Substitutions in a minibinder against a mycobacterial phosphatase domain

The target is a phosphotyrosine protein phosphatase I domain-containing protein from Mycobacteriaceae, and the sequence shown may be one domain of it. The site is a patch of helices and adjoining loops, addressed by a helical minibinder of 67 residues.

Target sequence: MHVLFVCTGNICRSPIAERLAVLFAERLQVPEFTASSAGTRALVGYPIHPDSVRVIESLGGDASDFSARRLSAKIASGADLILTMTREHCDVVLEKVPRQLSRTYTLAQAARLAAEFAPANITDLAALRPRVATDKRWDISDPIGQSPEFFTDVGGRIADLLPPIVELCRRSVS

Starting binder: MTAYELARRTFENLVSEYENGEGLGIDEAESLLKQLKFIAKQRPGEEFEELVRMIDEYLRKLAEAKQ

Modelled complex:
């Protein structure tokens, strides 16, 4: 099971999602779970933003050994599930890799689908897509240039959305 | 690019892959286009309404090809 998280720079939001997803999957003992992240306009080679490192570590995650990378068709094609921070990120992924349409959702949409309908497998999400519309108000805001408190709020939002998704991943491989 | 321009290019890319025999079969093309339609229906504006109509027209074409 490989989950790809996508944001713009690949230094603030998607690294938090990647590293917390690994942490939560370890706690749930999801076998062979991996996560990665990429940016639609990545700061290639950059480390995770210091405020995002603090957020990851405060929640028990590992922020080490990270280098930002640009989203590519090859990266996207390797994922079983693609979760984007915003609707706009989703649009970019779909244009690059249309074959991944059935595997690509905003983080908020996927979390709501997983929590509300308790599907048995990640492959069931495609049939459920019409049940939950995307909403720009649920998009994960870019914290770049904002206060440390704003990074904490963004990280908390991501952390709240991940558990139903990781549980769905667990069910999908069980 | 705008959300509409990205969605329209996604539609065009799927149609091209199917029609050019690029390994996209009729059932997969239909499934992916239905997914794109659901996404487009969630977007406001006349451009997205037109895109939904274009997708629906193509889906009817695919349905006829299966007969």
């Amino acid at each position: 099971m490989h989950v790809l998280f996508v944001c713009t720079g690949n230094i603030c939001r998607s690294p938090i999602a990647e590293r917390l997803a690994v942490l939560f999957a370890e706690r749930l003992q999801v076998p062979e779970f991996t996560a990665s992240s990429a940016g639609t306009r990545a700061l290639v080679g950059y480390p995770i933003h210091p405020d995002s490192v603090r957020v990851i570590e405060s929640l028990g995650g590992d922020a080490s050994d990270f280098s930002a990378r640009r989203l590519s068709a090859k990266i996207a094609s390797g994922a079983d599930l693609i979760l984007t921070m915003t609707r706009e990120h989703c649009d970019v992924v779909l244009e690059k890799v249309p074959r991944q349409l059935s595997r690509t959702y905003t983080l908020a949409q996927a979390a709501r689908l997983a929590a509300e309908f308790a599907p048995a497998n990640i492959t069931d999400l495609a049939a459920l897509r019409p049940r939950v519309a995307t909403d720009k108000r649920w998009d994960i805001s870019d914290p770049i240039g904002q206060s440390p408190e704003f990074f904490t709020d963004v990280g908390g939002r991501i952390a709240d959305l991940l558990p139903p998704i990781v549980e769905l991943c667990r069910r999908s491989v069980s | 690019m705008t959300a509409y321009e990205l969605a329209r290019r996604t539609f065009e890319n799927l149609v091209s892959e199917y029609e050019n025999g690029e390994g996209l079969g009729i059932d997969e093309a239909e499934s992916l286009l239905k997914q794109l339609k659901f996404i487009a229906k969630q977007r406001p504006g006349e451009e997205f309404e037109e895109l939904v109509r274009m997708i629906d027209e193509y889906l009817r074409k695919l349905a006829e090809a299966k007969q």

The site mixes acidic residues (Asp91, Glu95), arginines (Arg87, Arg99, Arg129) and nonpolar surface (Val92, Leu94, Pro98, Leu101, Ala126, Pro130, Ala133). At the start, the binder's first helix lies along target residues 91 to 99, while its second reaches from Arg99 and Leu101 to residues 126 to 133. All structures and outcomes here are computed, and none has been confirmed by experiment. Each variant is made from the best design so far, the incumbent, and compared with it. Substitutions always refer to the binder.

1. Arg9Tyr probably leaves the binder holding the target much less tightly, according to the prediction. Arg9, in the first helix, rests against target Glu95 and forms a salt bridge with it, whereas the tyrosine variant has no reliable bound arrangement. A neutral ring cannot replace that charge pairing, which may explain the loss. The starting design remains the incumbent.

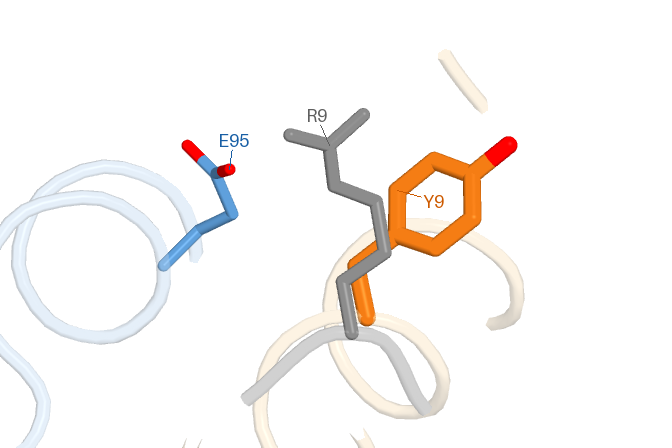
Arg9Tyr beside target Glu95, with the old side chain in gray, the new one in orange and the target's residues in blue. Dashes in these pictures mark polar contacts in a single prediction; the text follows the consensus of the predictions, so the two can differ.

2. The verdict on Ala7Leu is improved predicted binding. Ala7, in the first helix, has no consistent contact, and leucine only grazes target Asp91 and Leu94. Elsewhere, binder Gln35 and Ile39 gain contact with target Leu101, and binder Arg43 with target Arg87, while binder Leu32 leaves target Arg99 and Leu101. The larger side chain may therefore help by adjusting how the helices sit. Leu7 is carried forward.

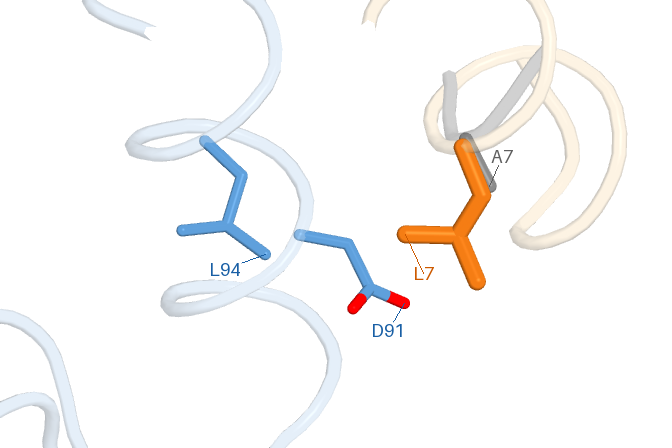
Ala7Leu with target Asp91 and Leu94.

3. In this binder, Leu7Arg is predicted to reduce binding sharply. Leucine's light contact with target Asp91 and Leu94 gives way to a complex that cannot be placed with confidence. Although the nearby aspartate might seem to invite arginine, a long charged side chain presumably fits this partly nonpolar spot poorly. Leu7 stays.

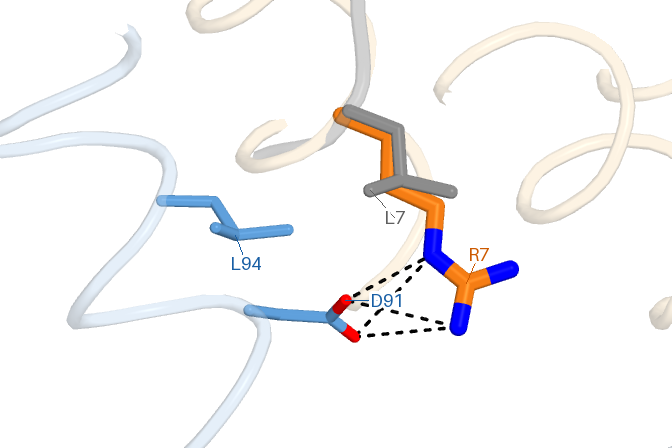
Leu7Arg with target Asp91 and Leu94.

4. The Met1Arg/Arg8Lys/Glu30Asp variant looks like a wash in the model. The terminal Met1 only brushes target Glu95, and arginine makes no lasting contact in its place. Positions 8 and 30, in the first and second helices, keep their charges and stay off the target. None of the three is kept.

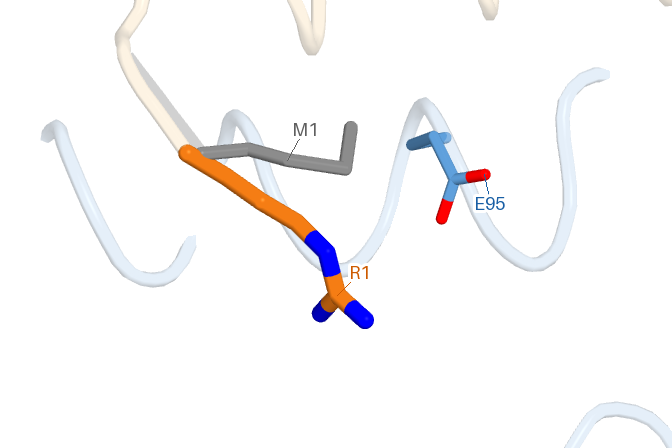
Met1Arg near target Glu95.

5. Our model suggests that Ala3Ser enhances recognition of the target. Ala3, early in the first helix, hardly reaches target Asp91, but serine forms a hydrogen bond with it, and binder Leu7 now settles against the same residue. A small hydroxyl donor suits a carboxylate at such short range, which plausibly accounts for the gain. Ser3 joins the incumbent.

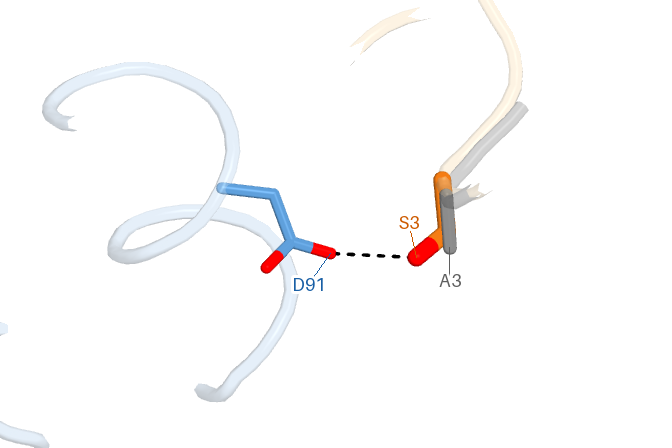
Ala3Ser beside target Asp91.

6. Gln35Leu/Gln42Lys/Arg43Gln is expected to leave the binder far less tightly bound. In the incumbent's second helix, Gln35 lies against target Leu101 and Ser102 and hydrogen bonds to Arg129, while Gln42 touches target Ala133. In the following loop, Arg43 contacts target Arg87 and forms a salt bridge with Asp91. The variant finds no dependable placement. Losing the polar pairings is a likely cause, but no single substitution can be blamed, and all are dropped.

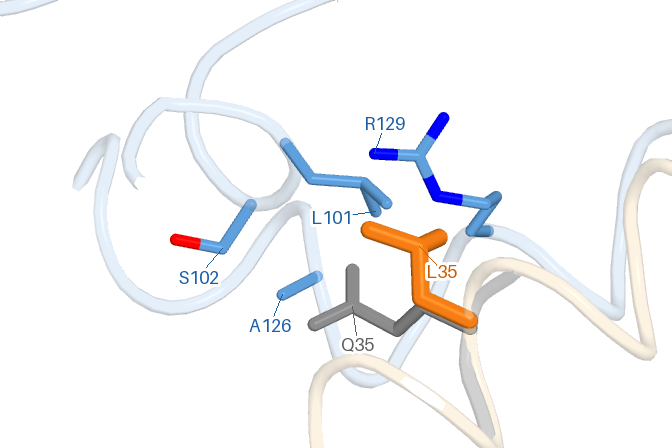
Gln35Leu, laid onto the earlier design's pose, with target Leu101, Ser102, Ala126 and Arg129.

7. The computed verdict on Phe48Ile is improved binding. Position 48 sits in the third helix, and neither side chain touches the target. Binder Glu17, Gly23 and Glu28 gain contacts with target Arg99, through packing, a backbone hydrogen bond and a salt bridge respectively, while binder Met1 and Asn13 lose theirs with target Glu95. Repacking within the binder could produce this shift, though the contacts do not establish it. Ile48 is carried forward.

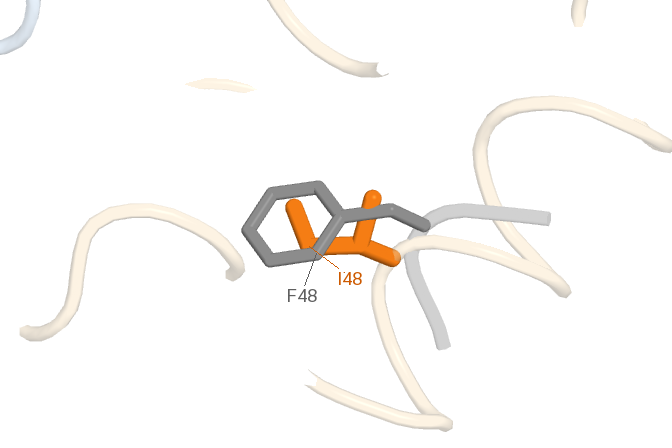
Phe48Ile, with no target residue close enough to be drawn.

8. In this binder, Leu24Val/Gln35Phe greatly reduces predicted binding. Beforehand, the loop residue Leu24 leans on target Arg99, and Gln35 contacts target Leu101 while hydrogen bonding to Ser102 and Arg129. Afterward, no convincing complex emerges. Phenylalanine cannot make those hydrogen bonds and valine has less reach than leucine, so either could contribute. The incumbent stands.

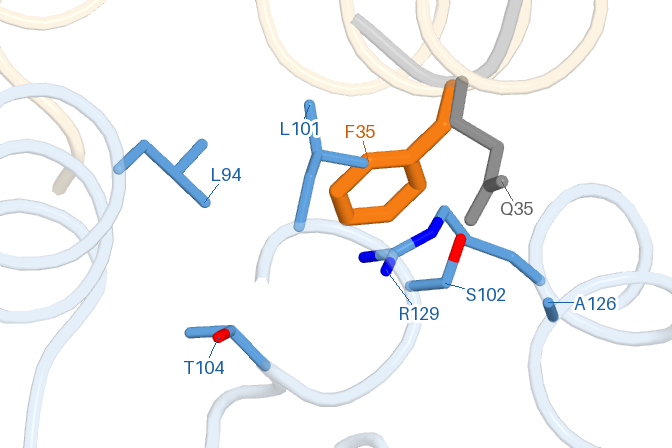
Gln35Phe, laid onto the earlier design's pose, among target residues including Leu101, Ser102 and Arg129.

9. The Thr10Tyr/Glu17Asn/Phe38Asp variant looks like a large step backward in the prediction. In the first helix, Thr10 hydrogen bonds to the backbone of target Leu94 and Glu95; tyrosine trades these bonds for one to the Pro98 backbone and added packing against Leu101. Asn17 gives up the salt bridge to target Arg99. In the second helix, Phe38 covers target Arg129, Pro130 and Ala133, but aspartate retains only Pro130. New hydrogen bonds from binder Gln42 apparently cannot compensate. The substitutions' effects cannot be separated, and none is kept.

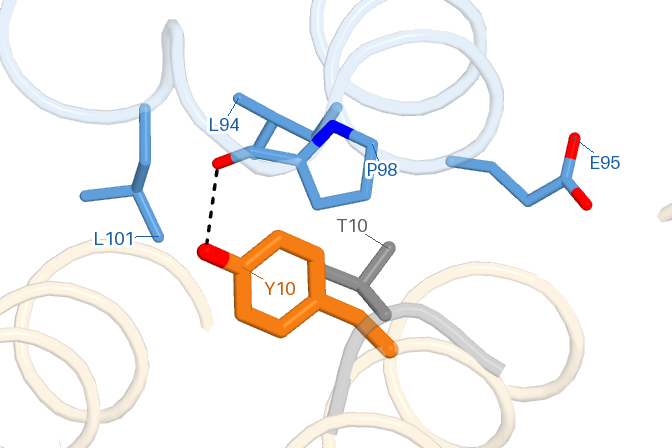
Thr10Tyr with target Leu94, Glu95, Pro98 and Leu101.

10. Our model suggests that Ser31Asn/Gln42Glu/Glu47Lys improves recognition of the target. Positions 31 and 47, in the second and third helices, have no steady contact before or after. Glu42 preserves glutamine's hydrogen bonds to target Arg87 and Thr134 and its contact with Ala133, and adds packing against Thr134. A negative charge may suit the neighborhood of Arg87, but its contribution is not isolated. All three substitutions are carried forward.

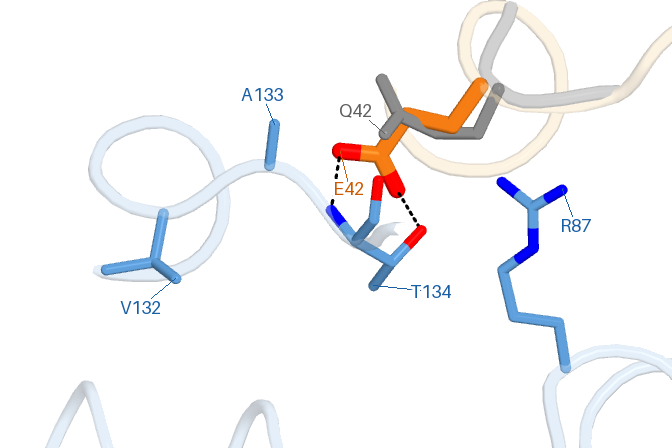
Gln42Glu with target Arg87, Val132, Ala133 and Thr134.

11. Gln35Glu probably leaves the modelled binding about as tight as before. Glutamate keeps the packing against target Leu101 and Ser102, adds contact with Ala126 and a hydrogen bond to Ser102, and meets Arg129 with a salt bridge in place of a hydrogen bond. The cost of partly burying a charge may cancel these gains. Gln35 stays.

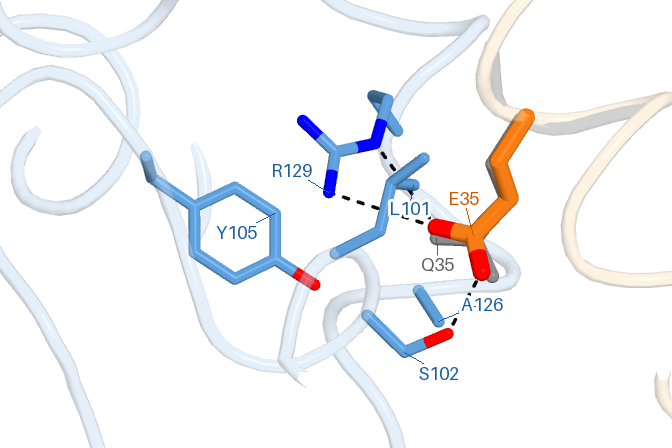
Gln35Glu with target Leu101, Ser102, Tyr105, Ala126 and Arg129.

12. The verdict on Gln35Tyr is greatly reduced predicted binding. Tyrosine touches target Ser102 and Ala126 but loses glutamine's contact with Leu101 and hydrogen bond to Arg129. The position seems to need a slender polar side chain that can engage Arg129, a reading that also fits the glutamate, leucine and phenylalanine variants. The incumbent is unchanged.

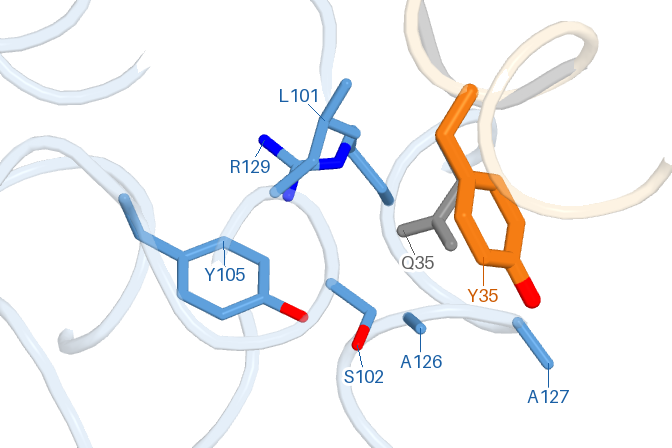
Gln35Tyr among target residues including Leu101, Ser102, Ala126 and Arg129.

13. In this binder, Leu14Ala weakens computed binding severely. Leu14, in the first helix, sits against target Pro98, which alanine fails to reach. Further along the helix, binder Ser3 and Leu7 lose target Asp91, and binder Leu6 loses target Val92. Nonpolar contact with the proline ring may thus help seat the whole helix. Leu14 is retained.

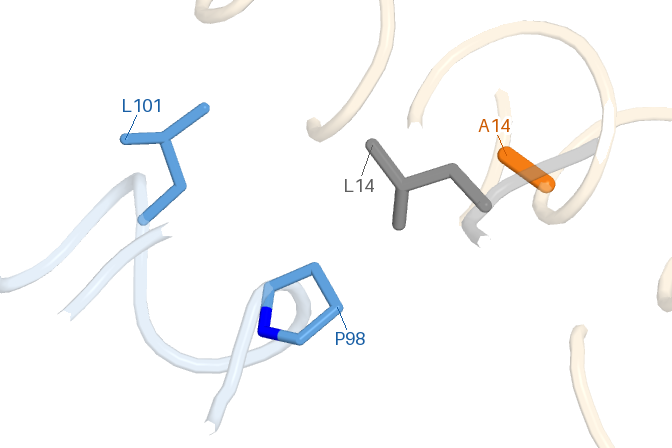
Leu14Ala with target Pro98 and Leu101.

14. The Glu17Tyr/Glu28Arg variant looks like an improvement in the model. Tyr17 exchanges the salt bridge with target Arg99 for packing against Pro98 and Arg99, both suitable partners for an aromatic ring. In the second helix, Glu28 only skims target Arg99, whereas Arg28 hydrogen bonds to its backbone despite bringing like charges together. Binder Leu24 loses contact with that arginine. Both substitutions enter the incumbent.

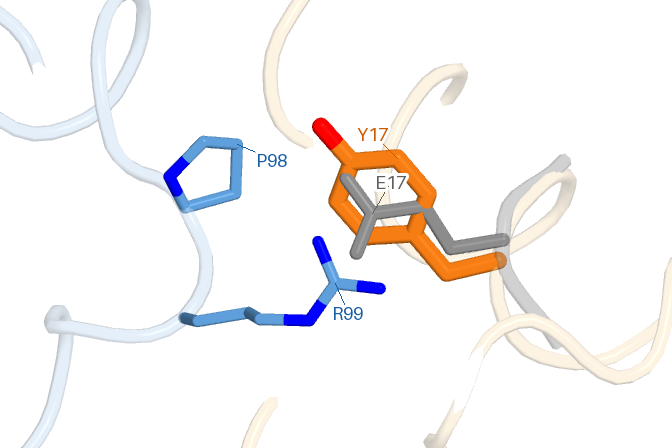
Glu17Tyr with target Pro98 and Arg99.

15. Our model suggests that Arg28Glu has little effect on recognition of the target. The reversion removes both the backbone hydrogen bond to target Arg99 and the nearby like charge, which may offset each other. Since Tyr17 remains, the preceding gain appears to come mainly from the tyrosine. The incumbent keeps Arg28.

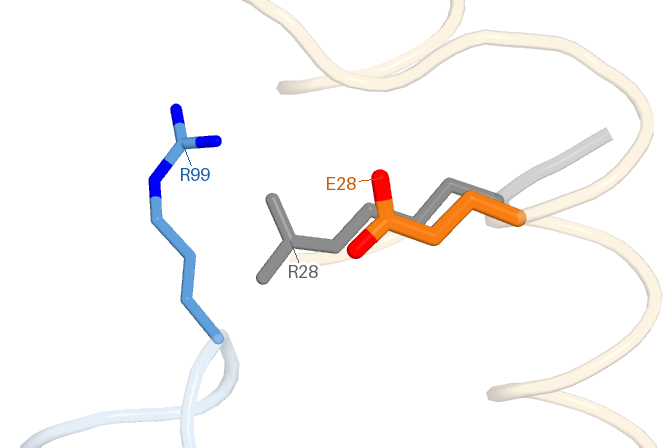
Arg28Glu near target Arg99.

16. Leu6Val is predicted to leave the binder holding the target much less tightly. Leu6, in the first helix, spans target Asp91, Val92 and Glu95. Valine misses Val92, and binder Thr10 loses its hydrogen bond to the backbone of target Leu94. Nonpolar character alone seems insufficient here without leucine's reach. Leu6 stays.

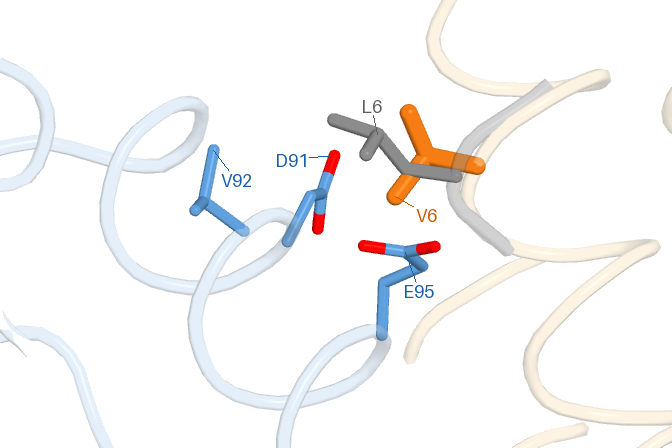
Leu6Val with target Asp91, Val92 and Glu95.

The best design carries Ala3Ser/Ala7Leu/Glu17Tyr/Glu28Arg/Ser31Asn/Gln42Glu/Glu47Lys/Phe48Ile. Its interface is modelled with confidence, and it is predicted to bind far better than the starting design.

Final binder: MTSYELLRRTFENLVSYYENGEGLGIDRAENLLKQLKFIAKERPGEKIEELVRMIDEYLRKLAEAKQ

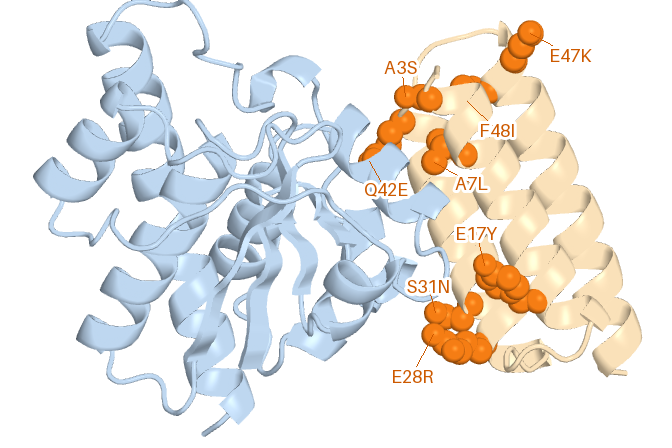
The whole final complex, with the target in pale blue, the binder in pale orange and the side chains that differ from the start as orange spheres.

The predictions favor a first helix fitted closely to target residues 91 to 99. That means a small hydrogen bond donor at binder position 3 for Asp91, leucines at 6 and 7, arginine at 9 for Glu95, leucine at 14 for Pro98, and tyrosine at 17 against Pro98 and Arg99. On the second helix, they favor glutamine or glutamate at 35, facing target Arg129. Binder Thr10, Phe38, Glu42 and Arg43 also make contacts that seem worth preserving, although they were changed only alongside other residues. Binder Leu32, Leu36 and Ile39 cover target Leu101 but were never varied. Away from the interface, isoleucine is favored over phenylalanine at 48.

The predictions argue against shortening Leu6 or Leu14, placing arginine at 7, or placing tyrosine at 9 or 35. They also give little reason to add charge pairs for their own sake, since a new salt bridge at 35 and a charge reversal at 28 both leave expected binding about the same.